Tuning a minibinder against a hemerythrin domain

The starting design is an 81-residue helical minibinder that lays its first and third helices against a mostly helical face of its target, a hemerythrin domain-containing protein from a candidate division NC10 bacterium. All structures and effects on binding here are a prediction model's educated guesses, not measurements.

The target, possibly one domain of the full protein: MKATDIIITDHNIIRKALLSLDRALLMRPPHWTVVARNVANYLDVELREYLNSEEVWLFQPLAKTGADAAGVVAELEREHRDLEARLAEFKALTRQPIGDATAELVRQRGLALVKEFLHHMFLEEELGFTLAEQRLGSAHLERVAEHILLLREAEKGLEEPAAID

The starting binder: MDDEDLREFLEFFRDFFSDIFKPLAKFDDGDGSGDDNDADKMYELLKEMDEGFDNPDNEENIDKIFEIIDQFFQFFFRFRR

Computed backbone of the complex, before any changes:
């Protein structure tokens, strides 16, 4: 199993969350407000670790393989910063009561976030992961995958459920 | 109203929920104690969601489905901080 395989599996889970949000934003406000709030929080919780793992374990080694790879990494990292900013704005909107005055803004921002996030993951898979597999090779990517899995297993073993109120 | 949008949403959401539930189920191997309680609760939430689908077109059923979705996220956030 390669690190790119693990990250693609993460992408598939995130895509399903984003598609759920996309469909929910087309429904009436009472129903989609539950989904918008919880998906925004899910993405906020998961995005930091997801982006950091990509940047530390995949992008940083890839950027060292040549100027072309460094250019691809720089663009993808800029997109990470943009996604972080837009997710933070969207989450902030969903933490307020969503009434008639803000509902259309939340809907517009949510749909835009979904589109951009899906497009970003597509570019990562088509450009970044393809280049990483070519330049880093299977042995390196398998070693990285072992580290990612060990880190995720250790983190789960240390956590206990927090009270949620 | 838009029953097709609701059905499509619930198809995507069920897939999403199933994907994140699989990792949680791995922590519940062969122990019949309180640790099984979280896996049993998630299984019951899936089952209730399916039953809500089988009884459509009632505003109370729709509201209950979204309450179940909210409960699902609250269970998930307990395991993710």
């Amino acid at each position: 199993m390669k690190a790119t395989d693990i990250i693609i599996t993460d992408h598939n889970i995130i895509r399903k969350a984003l598609l759920s949000l996309d469909r929910a934003l087309l429904m009436r406000p009472p129903h989609w407000t539950v989904v918008a709030r919880n998906v925004a929080n899910y993405l906020d919780v998961e995005l930091r670790e997801y982006l950091n793992s990509e940047e530390v374990w995949l992008f940083q080694p890839l950027a060292k393989t040549g100027a072309d790879a460094a250019g691809v990494v720089a663009e993808l990292e800029r997109e990470h910063r943009d996604l972080e900013a837009r997710l933070a704005e969207f989450k902030a909107l969903t933490r307020q009561p969503i009434g008639d005055a803000t509902a259309e803004l939340v809907r517009q921002r949510g749909l835009a976030l979904v589109k951009e996030f899906l497009h970003h993951m597509f570019l990562e898979e088509e450009l970044g992961f393809t280049l990483a597999e070519q330049r880093l090779g299977s042995a390196h990517l398998e070693r990285v995958a072992e580290h990612i899995l060990l880190l995720r297993e250790a983190e789960k073993g240390l956590e206990e459920p927090a009270a949620i109120d | 109203m838009d029953d097709e949008d609701l059905r499509e949403f619930l198809e995507f959401f069920r897939d999403f929920f199933s994907d994140i539930f699989k990792p949680l189920a791995k922590f519940d191997d062969g122990d019949g104690s309180g640790d099984d309680n979280d896996a049993d609760k998630m299984y019951e939430l899936l089952k209730e969601m399916d039953e809500g689908f089988d009884n459509p077109d009632n505003e109370e059923n729709i509201d209950k489905i979204f309450e179940i979705i909210d409960q699902f996220f609250q269970f998930f956030f307990r395991f993710r901080r």

On the binder's first helix, F9, F12 and F16 cover a strip of the target from I13 to M27, while E8 and D19 form salt bridges with target R23 and K16. On the third helix, F66 rests against target M27, H31 and V35, and F73, F76 and F77 gather around target Y42. Each trial makes substitutions in the binder, starting from the running best.

Trial 1 makes I62->Y and D63->N in the third helix, and the result is a predicted loss. Tyrosine leans on target H31 as isoleucine did, and position 63 still only grazes it. The contacts do not explain the drop, and the starting design stays.

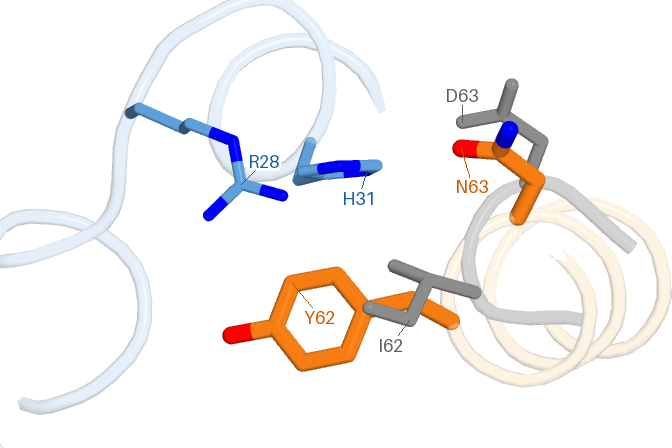
I62->Y and D63->N near target R28 and H31, with old side chains gray, new ones orange and target residues blue. In every panel, a dashed line is a polar contact in that particular model; a bond that most other predictions lack is treated as absent in the text.

Trial 2 combines L6->W, D15->W and D70->N, for a large predicted loss. Beforehand, binder L6 and D15 touch target M27 and K16, while D70 touches target V34 and hydrogen bonds to N38. Afterward, the binder cannot be placed reliably. Two bulky tryptophans may crowd the first helix's interface, but no single substitution can be blamed.

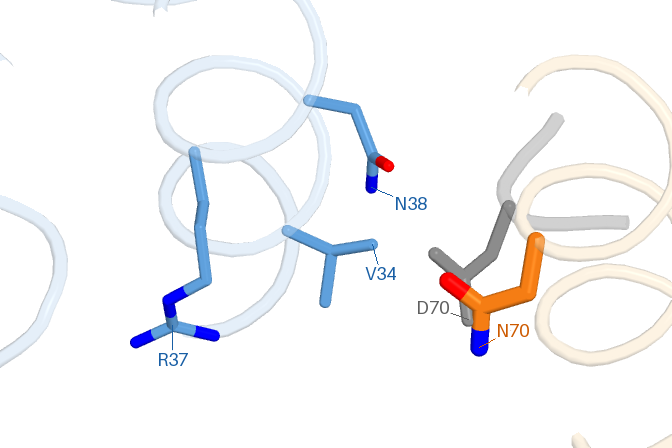
D70->N with target V34, R37 and N38.

In trial 3, D19->M leaves predicted binding about the same. Methionine keeps this first-helix position against target I13 and K16 but cannot form the salt bridge. Binder D15 pairs with K16 instead, which may make up the difference. The substitution is not kept.

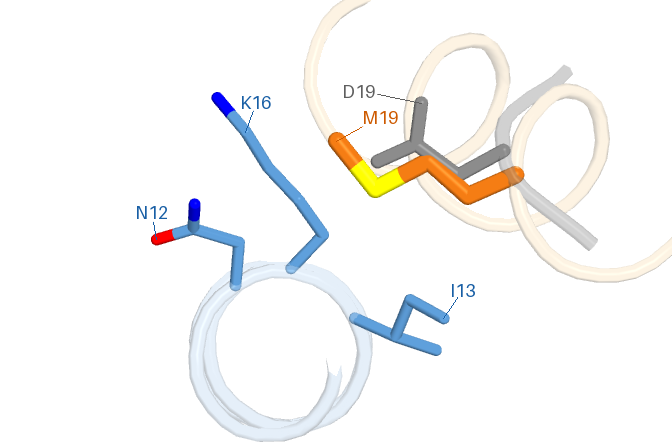
D19->M with target N12, I13 and K16.

Trial 4 tries F12->L, F66->W and R78->F, which together bring a predicted loss. Leucine still meets target L19 and R23, but trades packing against S20 for a backbone hydrogen bond. Tryptophan keeps the old neighbors and adds a hydrogen bond to target H31, while position 78 stays off the interface. Elsewhere, binder I62 slips off target H31 and binder D19 off target I13, so the new bonds may not repay the disturbed packing.

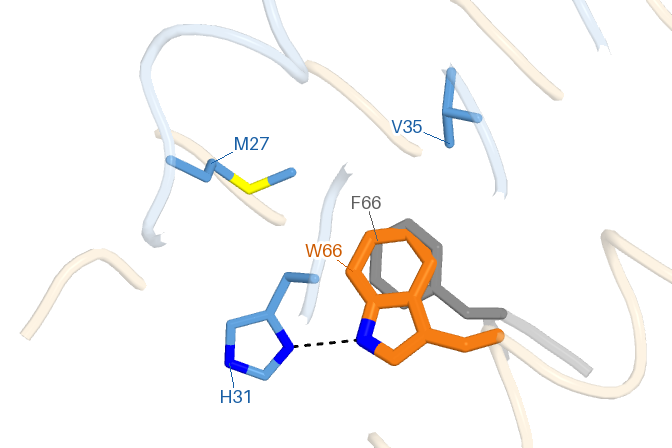
F66->W with target M27, H31 and V35.

Trial 5 is F76->Y alone, a predicted gain. The third-helix ring still lies against target Y42, and its new hydroxyl hydrogen bonds to target E46. Binder D5 also settles against target L26. The likely benefit is a polar partner gained without giving up aromatic packing. This becomes the running best.

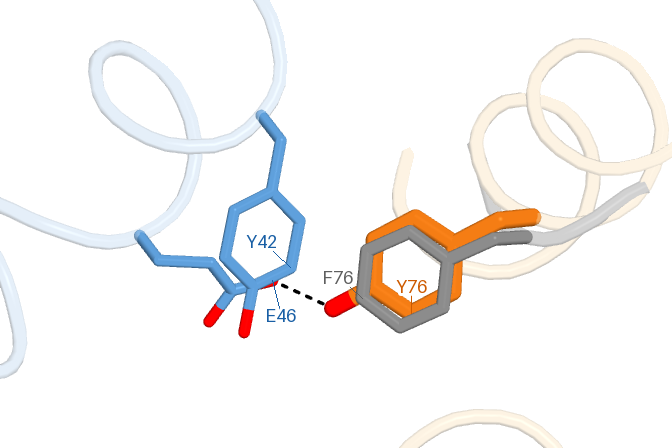
F76->Y with target Y42 and E46.

With D5->E, trial 6 gives a predicted loss. In the running best, this aspartate near the start of the first helix touches target L26 and forms a salt bridge with R23. Glutamate has the same charge and one more carbon, yet holds neither contact, suggesting that reach matters here. Binder F13 also loses its backbone hydrogen bond to target S20.

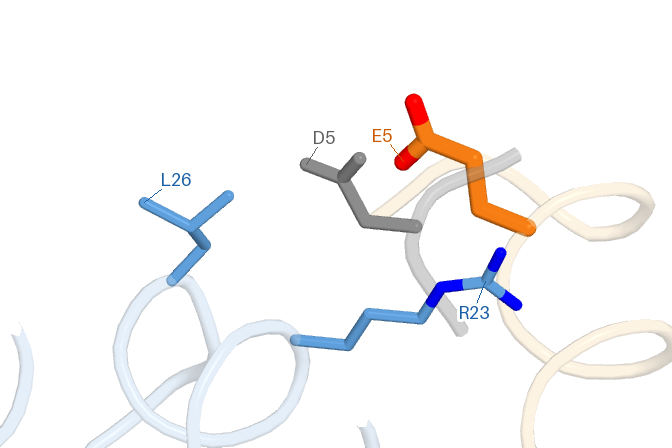
D5->E with target R23 and L26.

Trial 7 makes D5->N, D28->V and F79->I, and earns a predicted gain. Asparagine gives up the salt bridge to target R23 but, being about the size of aspartate, stays against L26. Fit may therefore matter more than charge at position 5. Positions 28 and 79 have no lasting target contact, though they could contribute through the fold. All three are carried forward.

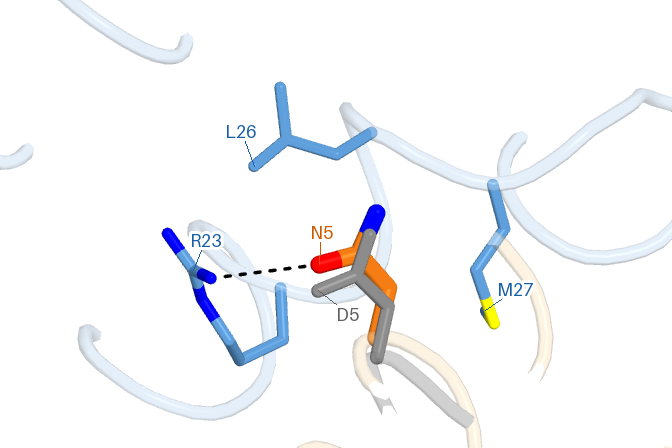
D5->N with target R23, L26 and M27.

Trial 8 pairs F21->V with P23->I, for a predicted gain. Neither old residue holds the target, and of the new ones only I23 brushes target I13. Nearby, binder I20 now reaches target Y42. Proline disrupts helices, so removing it may let the first helix sit better, although its effect cannot be separated from that of V21. Both join the running best.

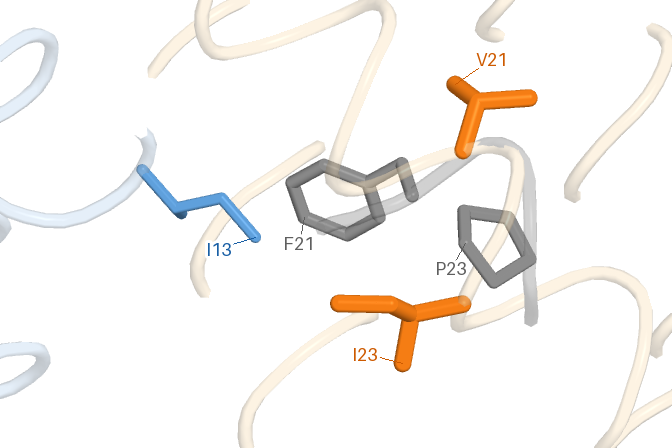
P23->I and F21->V near target I13, with the old binder laid onto the new pose.

Trial 9 brings D2->L, I62->S and F73->L, and the predicted loss is large. Binder D2 had skimmed target L26, M27 and R28, I62 had rested on target H31, and F73 on target N38 and Y42. No dependable pose remains to compare. Shrinking two third-helix contact residues at once is a plausible cause.

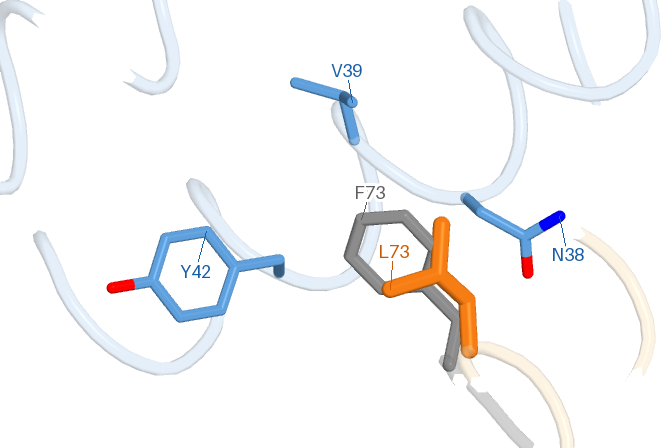
F73->L with target N38, V39 and Y42.

In trial 10, F12->D and P56->L produce a predicted loss. Aspartate gains a salt bridge with target R23 but no longer covers S20, and binder N5 and L6 let go of target L26 and M27. New contacts farther along the helix apparently do not compensate. Position 56 lies in a loop off the interface, making the missing ring the likelier cause.

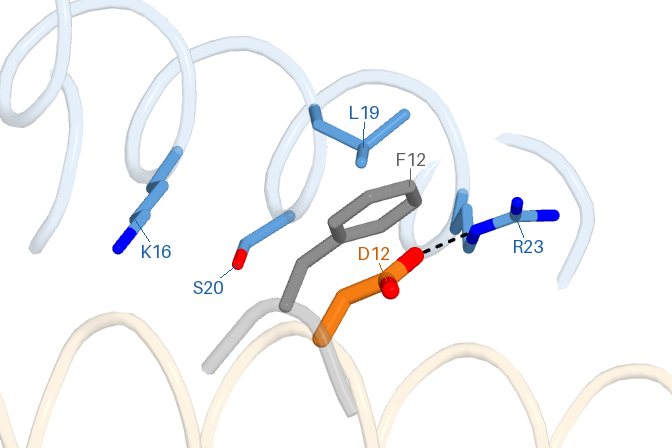
F12->D with target K16, L19, S20 and R23.

Trial 11, M1->D with I20->L, makes no real predicted difference. Position 1 holds no target residue, and leucine meets target Y42 much as its isomer did, though binder F73 loses touch with that ring. The running best stands.

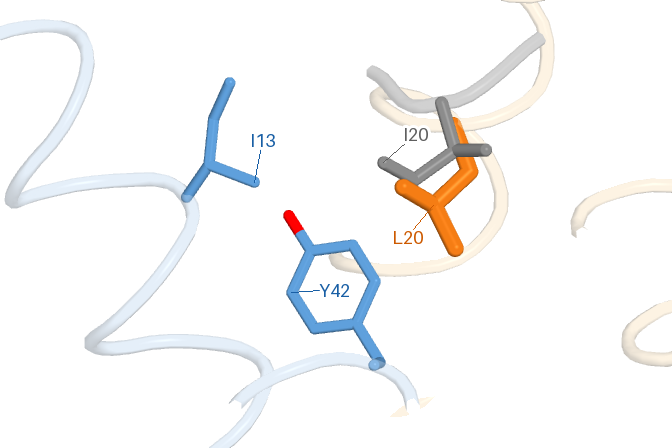
I20->L with target I13 and Y42.

Trial 12 combines F12->D, F13->M and I62->V, for a predicted loss. Aspartate again pairs with target R23, but the ring's packing against L19, S20 and R23 is gone, and binder N5 again leaves target L26. Methionine preserves the contacts with target S20, while the shorter valine falls away from target H31.

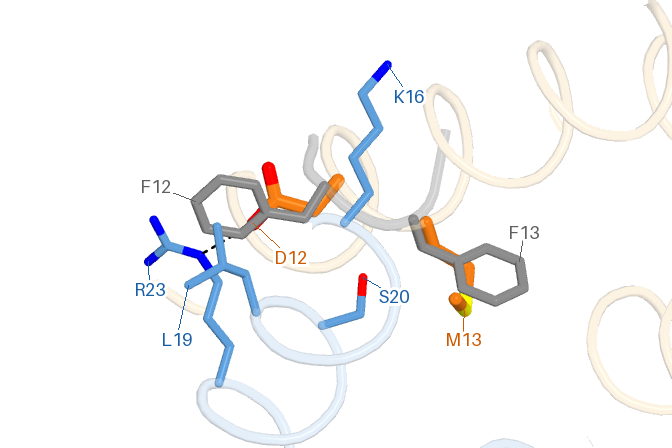
F12->D and F13->M with target K16, L19, S20 and R23.

Trial 13 makes M1->D and F13->M, and predicted binding holds level. Position 1 remains free, and methionine keeps both the packing and the backbone hydrogen bond at target S20, a bond that needs no particular side chain. Binder N5 loses its hydrogen bond to the backbone of target L26, and F73 its contact with target Y42. Neither substitution is kept.

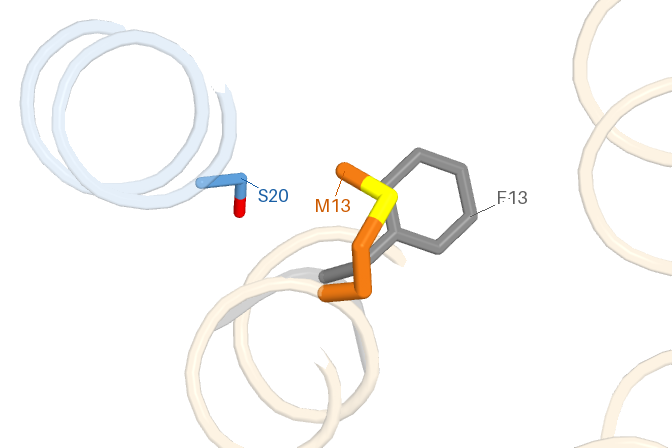
F13->M with target S20.

In trial 14, F13->M, F27->I and D31->L also leave the prediction essentially unchanged. Methionine behaves as before, and the same N5 and F73 contacts lapse. Isoleucine takes over the ring's contact with target K156, and loop position 31 stays clear of the target. The running best is retained.

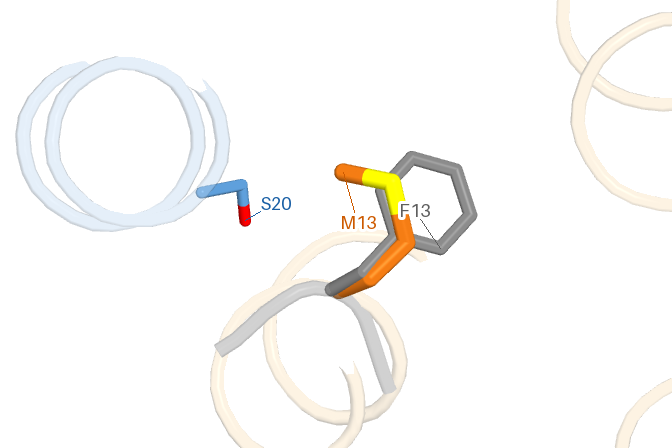
F13->M beside target S20.

Trial 15 pairs F13->M with I62->V, giving neither a predicted gain nor a loss, and is not adopted. Methionine holds target S20, valine only grazes target H31, and binder N5 loses its hydrogen bond. This is trial 12 without F12->D, which points to that substitution as the source of the earlier loss.

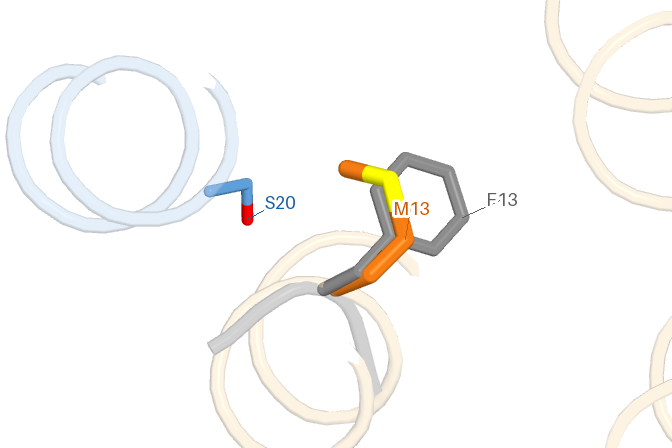
F13->M next to target S20.

Trial 16 makes M1->D and K41->D, with no appreciable predicted change. Neither the binder's first residue nor position 41 in its second helix engages the target before or after, which probably explains the indifference. Neither is kept.

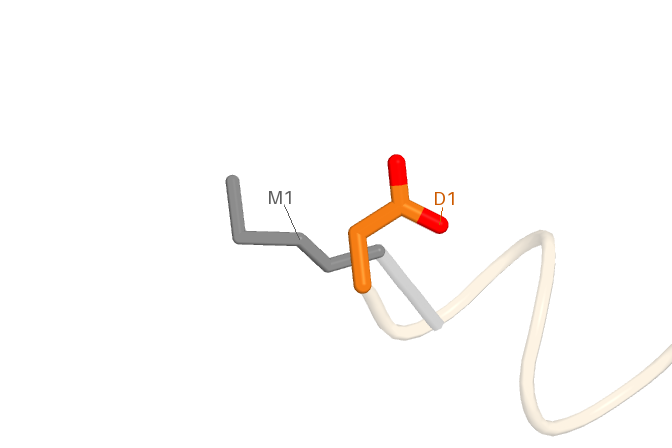
M1->D, with no target residue close enough to be drawn.

The overall best is the design from trial 8, carrying D5->N, F21->V, P23->I, D28->V, F76->Y and F79->I. It shows a large predicted gain over the start, with a confidently modelled interface.

Its sequence: MDDENLREFLEFFRDFFSDIVKILAKFVDGDGSGDDNDADKMYELLKEMDEGFDNPDNEENIDKIFEIIDQFFQFYFRIRR

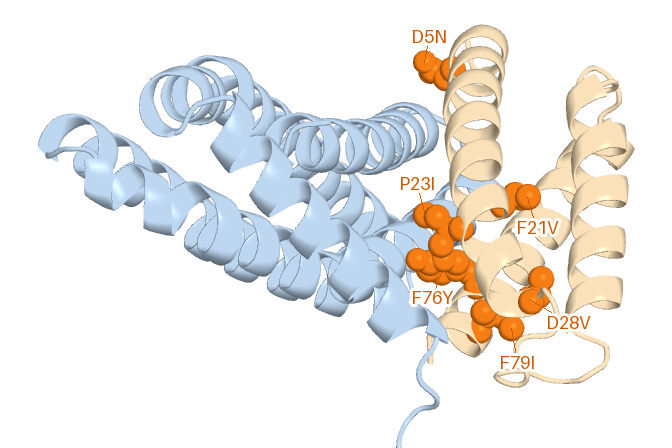
The final complex, with the target pale blue, the binder pale orange and side chains that differ from the start as orange spheres.

For this target, the predictions favor a broad aromatic interface edged with polar partners. Binder F9, F12 and F16 carry the first helix, while F66, F73, Y76 and F77 carry the third. The clearest preferences are a ring at 12 to cover target L19, S20 and R23, and a tyrosine at 76 to meet both target Y42 and E46. Position 5 appears to suit a short polar side chain against target L26, and the first helix may sit better without its proline. Around the edge, binder E8, D19 and R80 pair with target R23, K16 and E46/E49, and binder D70 and Q74 hydrogen bond to target N38, though most of these were never tested alone.

Binder positions 13, 20, 27 and 62 tolerate conservative or slimmer hydrophobic replacements. The predictions discourage lengthening position 5 to glutamate and trading the ring at 12 for a salt bridge. Less certainly, since the substitutions came in groups, they also discourage tryptophans at 6 and 15, and shrinking 62 and 73 together.